# Editing an antibody Fv against a YlxR domain-containing protein

The target is a YlxR domain-containing protein from Mycoplasmatota.

Target sequence: MNEKNNYSRKCVVTNKIFPIDELIRFDYNKIENKVTLDLEKNKKGRGCYLLNNQELWTIFFSKKCLNRSFKTNLSSKDYEVLYKELEEVLWRKKQTE

Starting heavy and light chains, each numbered sequentially: VH: QVQLVQSGAEVKKPGSSVKVSCKASGGTSSNSLVSWVRQAPGQGLEWMGWILPGYDYENYAQKFQGRVIITADESSNTAYMELNSLKSEDTAVYYCAKSSRERISGRGYRYRFGLAIWGQGTMVTVSS VL: DIVLTQTPLSLPVSLGDQASISCRSSQSVLEVFGVNLVHWYLQKPGQSPKLLIYKVSNRASGVPDRFSGSGSGTDFTLKISRVEAEDLGVYFCSQKDEDMRSTFGAGTKLELK

Predicted complex (target, then binder):
Amino acid sequence: MNEKNNYSRKCVVTNKIFPIDELIRFDYNKIENKVTLDLEKNKKGRGCYLLNNQELWTIFFSKKCLNRSFKTNLSSKDYEVLYKELEEVLWRKKQTE
Amino acid sequence: QVQLVQSGAEVKKPGSSVKVSCKASGGTSSNSLVSWVRQAPGQGLEWMGWILPGYDYENYAQKFQGRVIITADESSNTAYMELNSLKSEDTAVYYCAKSSRERISGRGYRYRFGLAIWGQGTMVTVSS
Amino acid sequence: DIVLTQTPLSLPVSLGDQASISCRSSQSVLEVFGVNLVHWYLQKPGQSPKLLIYKVSNRASGVPDRFSGSGSGTDFTLKISRVEAEDLGVYFCSQKDEDMRSTFGAGTKLELK
């Protein structure tokens, strides 16, 4: 089947370029001042990308990379919610590989 | 079930370099950092750095910055640690190590942060 | 770098004794969602270190329940409720920071009286 996602983006932790299918996208909706996990990569806000490797998730959340990337003030609780959502969804996907 | 097998012992002269290999078997190397830790005779453990294989992304302890180069070859599942400008103080056992995943009933796997998997160690002796 | 100070450096015991090892950090250790990234290892003579406890209190696979870990912030403790011969060796605490960099304590040698 044809690939829809034939582009690459920079991982905010490593600052290196990866194919989009290796990346996790977070979406910032500036009007609502809301950050969400964008699994389908189809949301319209500003994007921030993270390589899909678990040890980088710890660095990403500990350094509050979304706050810097989106110039916003997410709390530790906000990050905890995103991390738990990410852990639940992507652990399931990794099991099937 | 991941195993780390390191290259054999080496005897080096001061001023030379050593390159220790660490080969992973059991098939999960691309998803975790490979760390390097050394231990001088009768001394404690000293972290040197890590690499995320396949992504050219590494981090070094300040003490070793500029002298250590950690690399990985994804095709052979092998990581390397090269230490340059050797001194007698670099005589130590060099370990590679990595974290593991642990099965969680009903939720798949949870990532562990401790170094659960260790190589057998490589003795490097620096003497004239 | 965060310095980890272990006490005691040598802990002589009799088999069946309770043992307690302290690890104190020079500054607050990183929390990942409320849990410090502090780990404990046992190294027996001639062997590689083995992970005992990760994230303060979680036992690694195959570690008996006589081992327990506790603590927060700067003070962490490993306890062995009843020391067995296989528990003898050197115990190391460690921590990971936000870049996944590690430091280790100097070690505590658990040995027979």

Nothing here is measured in an experiment: the structures and the effects on binding are all computational predictions.

Mutant 1. Q: Heavy L33 lies against target E55 and shares a backbone hydrogen bond with it, heavy Y57 rests on target T14 and L56, and light D99 forms a salt bridge with target K63. What is the verdict on heavy L33R and Y57N with light D99L? A: Strongly detrimental in the prediction, so the starting design remains the template, the best design so far and the base for further edits. The mutant cannot be placed reliably on the target, which leaves no contacts to explain the loss.

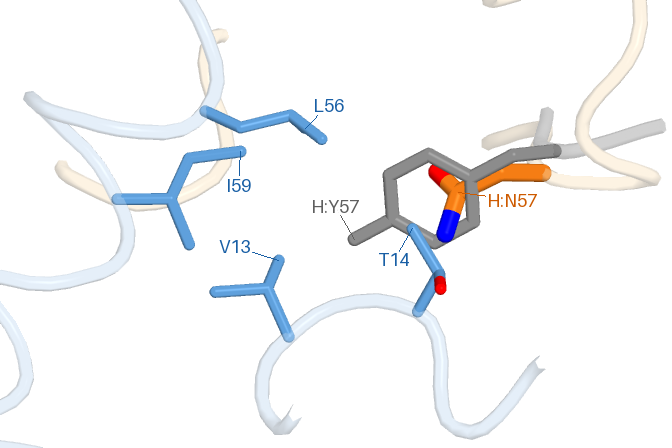
Heavy Y57N, overlaid on the earlier pose near target V13, T14, L56 and I59, with the old side chain gray, the new one orange and target residues blue. Throughout, dashed lines are the polar contacts of just the one model drawn; the discussion ignores those that don't recur across predictions.

Mutant 2. Q: Heavy Y57 covers target T14 and L56, light D99 pairs with target K63, and light M100 lies on target T58 and I59. Would heavy Y57N with light D99V and M100H strengthen the grip? A: No, the predicted grip weakens. Heavy N57 only grazes target T14 and K16, and light V99 only grazes target I59. Light H100 hydrogen-bonds to target T58 and the E55 backbone, but the binder shifts and light L30 leaves target S62. The new bonds probably cannot repay the lost aromatic packing and salt bridge.

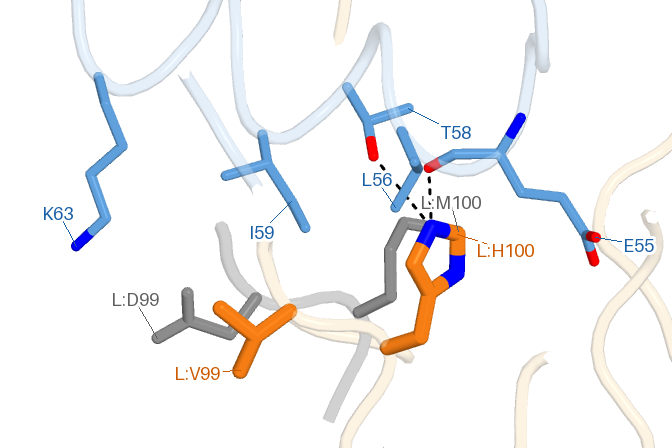
Light M100H and D99V with target E55, L56, T58, I59 and K63.

Mutant 3. Q: Heavy L52 touches target N53 and L56, heavy Y55 touches target F18 and L51, and heavy Y111 lies along target Q54 and E55, hydrogen-bonding to the latter. The claim is that heavy L52Q, Y55W and Y111F improve on the template. Agree or disagree? A: Disagree; the mutant is predicted to bind worse. Heavy Q52 and W55 gain hydrogen bonds to target N53 and E22 respectively, but give up target L56 and L51. Heavy F111 lacks the hydroxyl and loses its hydrogen bond. Reduced nonpolar packing may outweigh the gains, which include a salt bridge from light K96 to target E55.

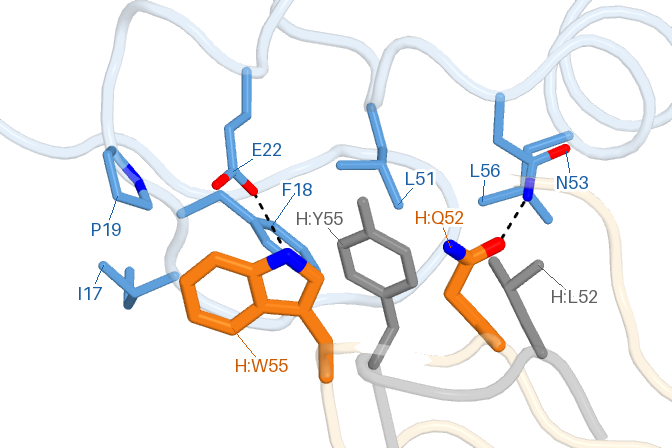
Heavy Y55W and L52Q with target F18, E22, L51, N53 and L56.

Mutant 4. Q: The ring of heavy Y55 sits against target F18 and L51. What is the verdict on heavy Y55R alone? A: Beneficial, by prediction, and this mutant becomes the template. Heavy R55 keeps both contacts and adds a salt bridge to target E22. Arginine likely suits this spot because its hydrocarbon stem can lie on the nonpolar patch while its charged tip reaches the neighboring acid.

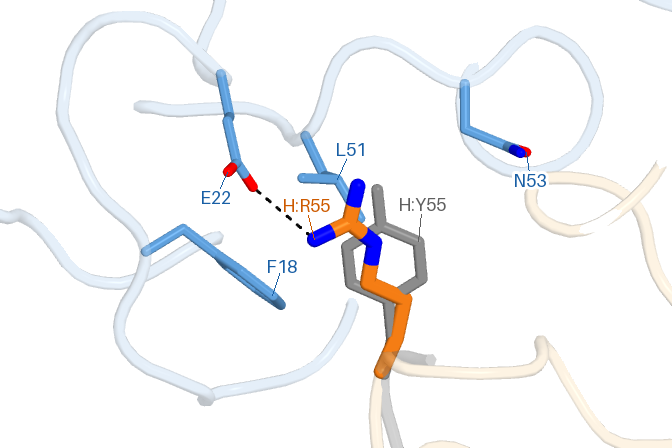
Heavy Y55R with target F18, E22, L51 and N53.

Mutant 5. Q: Heavy R107 leans on target W91 and shares a backbone hydrogen bond with it. Would heavy R107N tighten the hold? A: No, predicted binding stays roughly where it was, and the edit is not kept. Heavy N107 makes only glancing contact with target W91, which suggests that the arginine's contacts there contribute little.

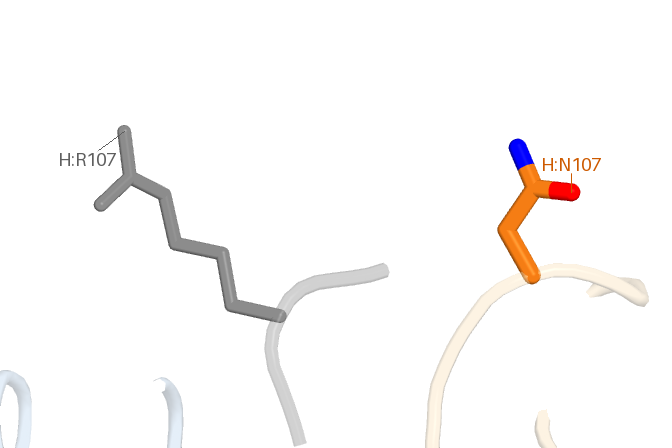
Heavy R107N, with the old binder overlaid on the new pose and no target residue near enough to draw.

Mutant 6. Q: Heavy N31 has a backbone hydrogen bond with target N53, while heavy S99 and G106 just brush target E55 and W91 respectively. The claim is that heavy N31L, S99F and G106F make a better binder. Agree or disagree? A: Disagree; it is computed to be about equal, and the template stands. Heavy L31 and F99 find no lasting partner, and heavy F106 skims target K84 and E87. The binder shifts, bringing heavy R55 to target N53 and light F33 to target F61. Added hydrophobic bulk seems to offer little without a surface to cover.

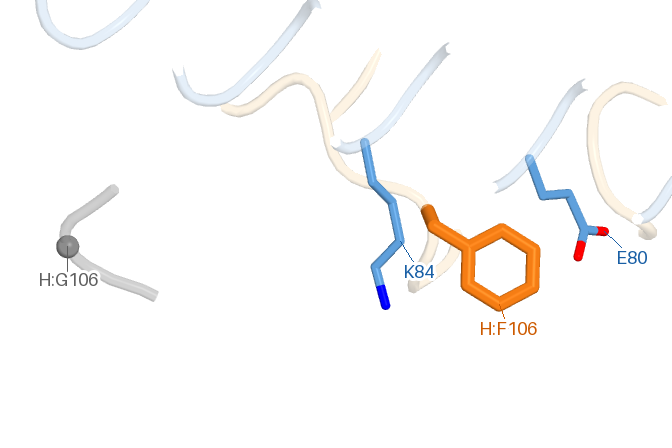
Heavy G106F near target E80 and K84, with the old binder overlaid on the new pose.

Mutant 7. Q: Heavy N31 and Y109 make backbone hydrogen bonds with target N53 and Q54 respectively, and heavy W50 lightly touches target I59. What is the verdict on heavy N31K, W50V and Y109M? A: Strongly detrimental to predicted binding. Both backbone bonds survive, and heavy M109 adds contact with target W91. However, heavy V50 has no steady reach to the target, and the unedited heavy Y57 loses its packing on target V13 and L56. The tryptophan may prop up that loop from within the antibody, though its edit is not tested alone.

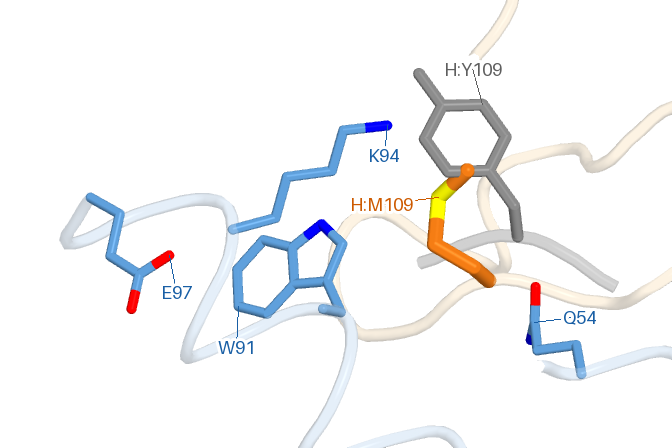
Heavy Y109M with target Q54, W91, K94 and E97.

Mutant 8. Q: Heavy S29 has no lasting target contact, heavy L33 holds target E55 through packing and a backbone bond, and light D99 pairs with target K63. Would heavy S29G and L33R with light D99S strengthen the grip? A: No, the predicted grip is far weaker. No dependable pose emerges, so contacts cannot give the reason. As in mutant 1, arginine at heavy 33 comes with removal of the light 99 acid, and either could contribute.

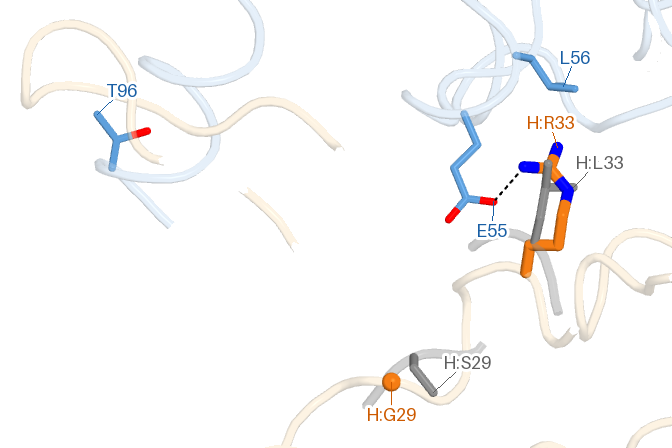
Heavy L33R and S29G with target E55, L56 and T96.

Mutant 9. Q: Heavy D56 forms a salt bridge with target K16, heavy S99 grazes target E55, and light V32 grazes target T58 and S62. The claim is that heavy D56L and S99G with light V32I beat the template. Agree or disagree? A: Disagree; predicted binding is about equal, and none is kept. Heavy L56 has a backbone hydrogen bond to target K16 in place of the salt bridge, and heavy G99 has no steady contact. The larger light I32 settles onto target T58 and S62. A small loss and a small gain may cancel.

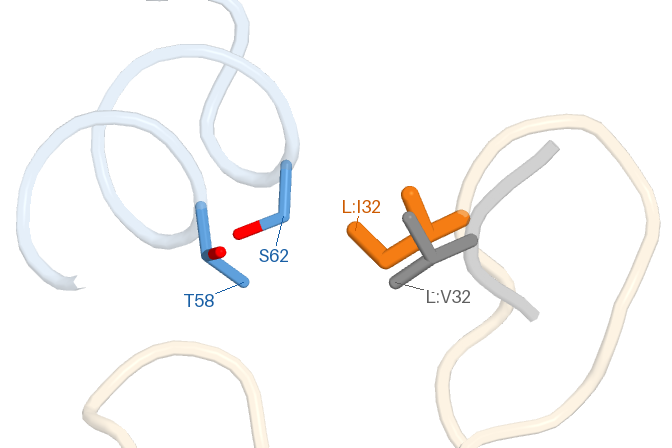
Light V32I with target T58 and S62.

Mutant 10. Q: Heavy L33 and R107 lie against target E55 and W91 respectively, each with a backbone hydrogen bond, and light L30 touches target S62. What is the verdict on heavy L33R and R107K with light L30Y? A: Strongly detrimental in the prediction, with no trustworthy pose to inspect. Light D99 is intact this time, so suspicion falls on heavy L33R, the edit shared with mutants 1 and 8. Arginine may fit poorly here despite the nearby acid, although it always comes with other edits.

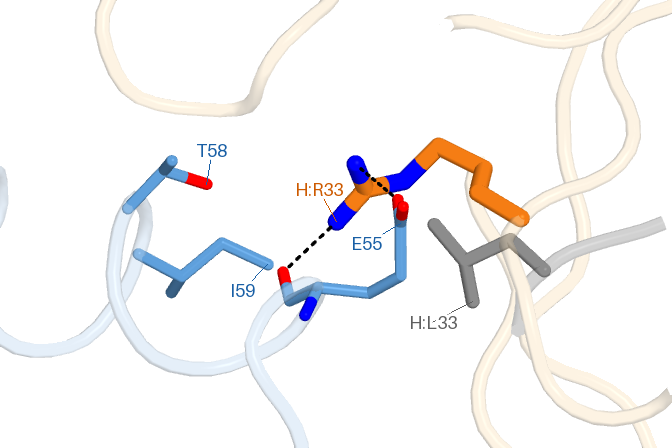
Heavy L33R with target E55, T58 and I59.

Mutant 11. Q: Heavy L33 sits on target E55, heavy R101 hydrogen-bonds to target Q95, and heavy I117 has no regular target partner. Would heavy L33Y, R101K and I117M strengthen binding? A: No, modelled binding weakens. Heavy Y33 keeps the leucine's packing and backbone bond, heavy K101 loses target Q95 and merely brushes Q54, and heavy M117 remains out of contact. The lost hydrogen bond could be responsible, as could crowding at heavy 33, which would also fit the arginine results.

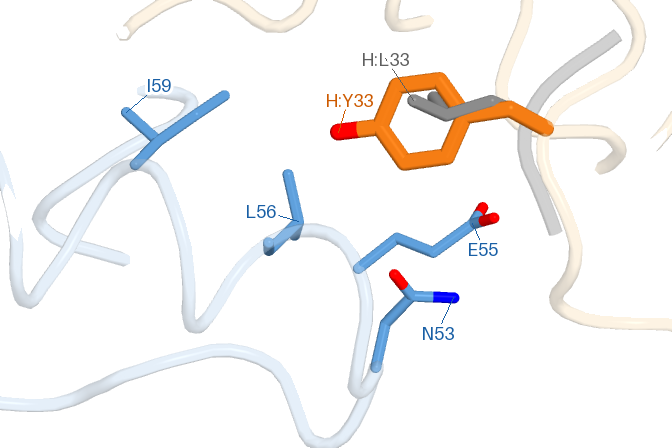
Heavy L33Y with target N53, E55, L56 and I59.

Mutant 12. Q: Heavy S32 has faint contact with target N53 and E55, heavy G108 with target W91, and light V32 with target T58 and S62. The claim is that heavy S32G and G108R with light V32L make a better binder. Agree or disagree? A: Agree, it is predicted to bind better, and all three edits enter the template. Heavy R108 lies on target W91 and forms a salt bridge with target E88. Heavy G32 and light L32 remain marginal contacts, while light F33 gains packing on target F61. The arginine's mix of packing and charge is a plausible cause, but its share cannot be separated from the others.

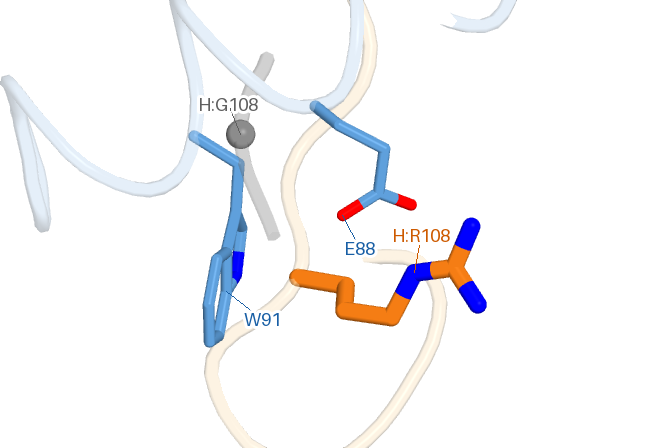
Heavy G108R near target E88 and W91, with the old binder overlaid on the new pose.

Mutant 13. Q: Light F33 nestles among target F61, Y79, E80 and Y83. What is the verdict on light F33D? A: Detrimental to computed binding. Light D33 loses that packing and puts a negative charge near target E80. Farther off, heavy R107 loses its packing on target W91, and heavy R108 its salt bridge with target E88. A largely aromatic patch with an acid beside it probably offers aspartate repulsion and little compensation for shedding water.

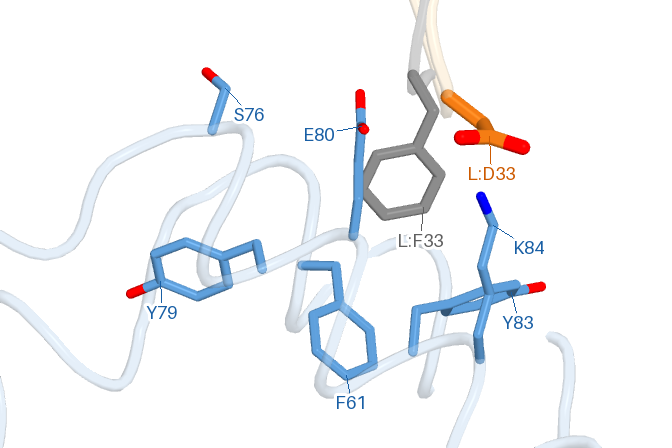
Light F33D with target F61, Y79, E80 and Y83.

Mutant 14. Q: Heavy D56 meets target K16 through packing, a backbone hydrogen bond and a salt bridge. Would heavy D56E strengthen the grip? A: No, predicted binding hardly moves, and the template keeps aspartate. The longer heavy E56 retains the packing and backbone bond but not the salt bridge. Together with mutant 9, this suggests that the charge pair is dispensable.

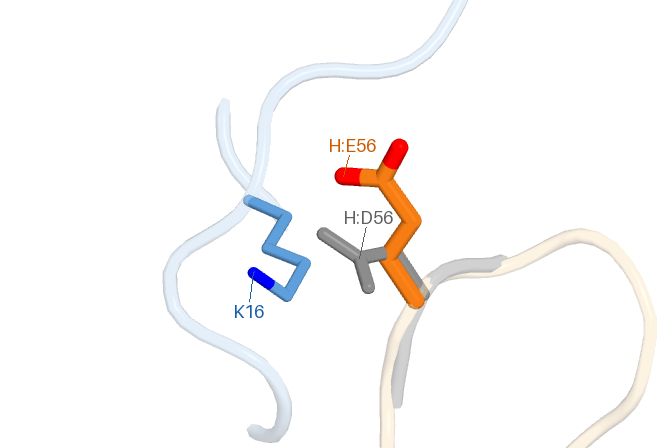
Heavy D56E with target K16.

Mutant 15. Q: Heavy Y57 covers target V13, T14 and L56, heavy R101 now just brushes target K94, and heavy R110 forms a salt bridge with target E87. The claim is that heavy Y57F, R101Y and R110L improve on the template. Agree or disagree? A: Agree, predicted binding is better, and this becomes the template. Heavy F57 keeps the same partners without a hydroxyl. Heavy Y101 lies along target Q54 and E55 and hydrogen-bonds to the latter, while heavy L110 only skims target Q54. The loop's other contacts change too: heavy I104 replaces heavy R107 on target W91, and heavy R108 trades its bridge to target E88 for packing on K94. The new packing may outweigh the lost salt bridges, though no single edit can take the credit.

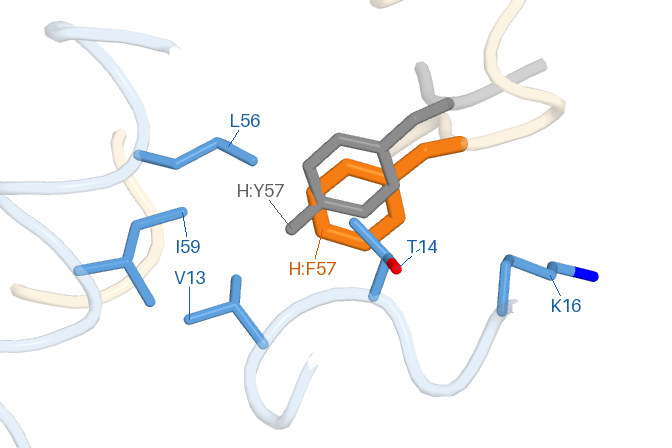
Heavy Y57F with target V13, T14, K16, L56 and I59.

Mutant 16. Q: Heavy Y109 and Y111 make backbone hydrogen bonds with target Q54, and heavy Y111 also rests on target Q54 and E55. Light F33 contacts target F61, Y79, E80 and Y83. What is the verdict on heavy Y109M and Y111L with light F33I? A: Neutral in the prediction, so the template is unchanged. Both heavy positions keep their contacts, likely because backbone bonds need no particular side chain. Light I33 holds only target E80 and Y83, while heavy F57 gains target I59. In this combination, a smaller nonpolar residue appears tolerable at light 33.

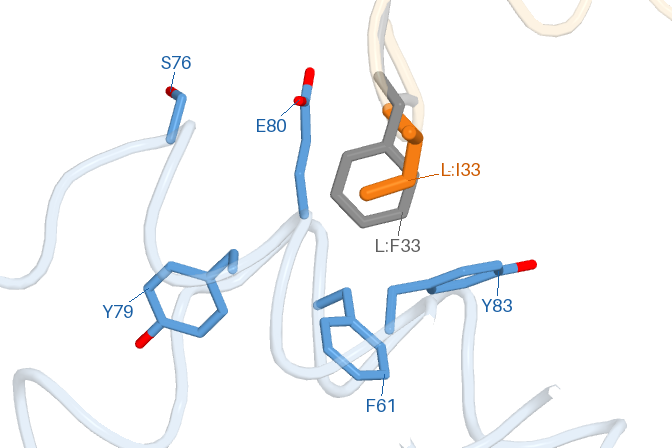
Light F33I with target F61, Y79, E80 and Y83.

Mutant 17. Q: Light M100 lies across target T58 and I59. Would light M100F strengthen the hold? A: No, the predicted hold weakens. Light F100 touches the same residues, so the contacts do not explain the result. Flexible methionine may follow this helix surface better than a rigid ring, which would also fit the histidine in mutant 2.

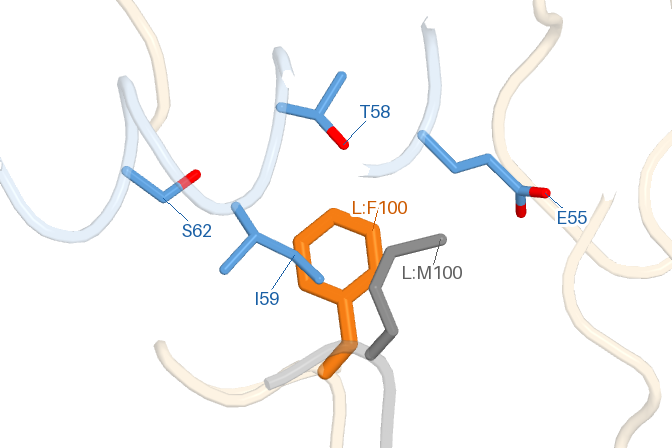
Light M100F with target E55, T58, I59 and S62.

The best design overall is mutant 15, which carries heavy S32G, Y55R, Y57F, R101Y, G108R and R110L, plus light V32L. It is predicted to bind far better than the starting design, and its interface is modelled with confidence.

Final sequences: VH: QVQLVQSGAEVKKPGSSVKVSCKASGGTSSNGLVSWVRQAPGQGLEWMGWILPGRDFENYAQKFQGRVIITADESSNTAYMELNSLKSEDTAVYYCAKSSYERISGRRYLYRFGLAIWGQGTMVTVSS VL: DIVLTQTPLSLPVSLGDQASISCRSSQSVLELFGVNLVHWYLQKPGQSPKLLIYKVSNRASGVPDRFSGSGSGTDFTLKISRVEAEDLGVYFCSQKDEDMRSTFGAGTKLELK

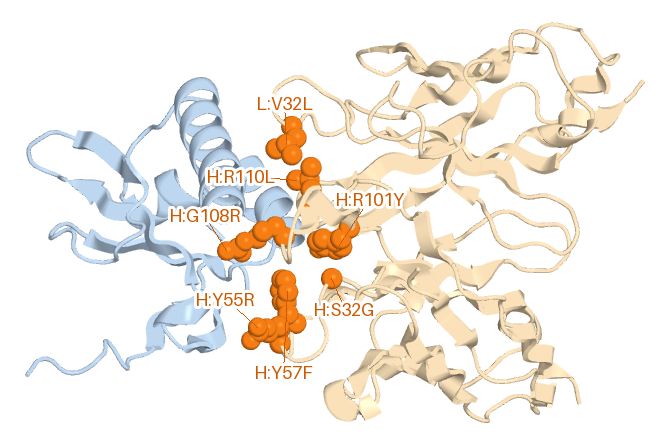
The whole final complex, with the target pale blue, the binder pale orange and side chains that differ from the start as orange spheres.

The predictions favor a binder that covers this target's nonpolar patches and meets the charges beside them. The clearest case is arginine at heavy 55, which spans target F18, L51 and E22. They also favor an aromatic ring at heavy 57 for target V13, T14 and L56, a nonpolar residue at light 33 for the patch around target Y83, and methionine at light 100 for target T58 and I59.

Around target N53 to L56, the favored design uses leucines at heavy 33 and 52, tyrosine at heavy 101, and backbone bonds from heavy 109 and 111. Heavy I104 and R108 reach the target helix bearing W91 and K94, and light D99 pairs with target K63. Support for these choices comes from combined edits or contacts alone and is less certain.

The predictions argue against an acid at light 33 or a ring at light 100. More tentatively, they disfavor arginine or tyrosine at heavy 33, asparagine at heavy 57, and shrinking heavy W50. Heavy 56 and 107 appear tolerant, so a visible salt bridge or hydrogen bond does not always add much to predicted binding.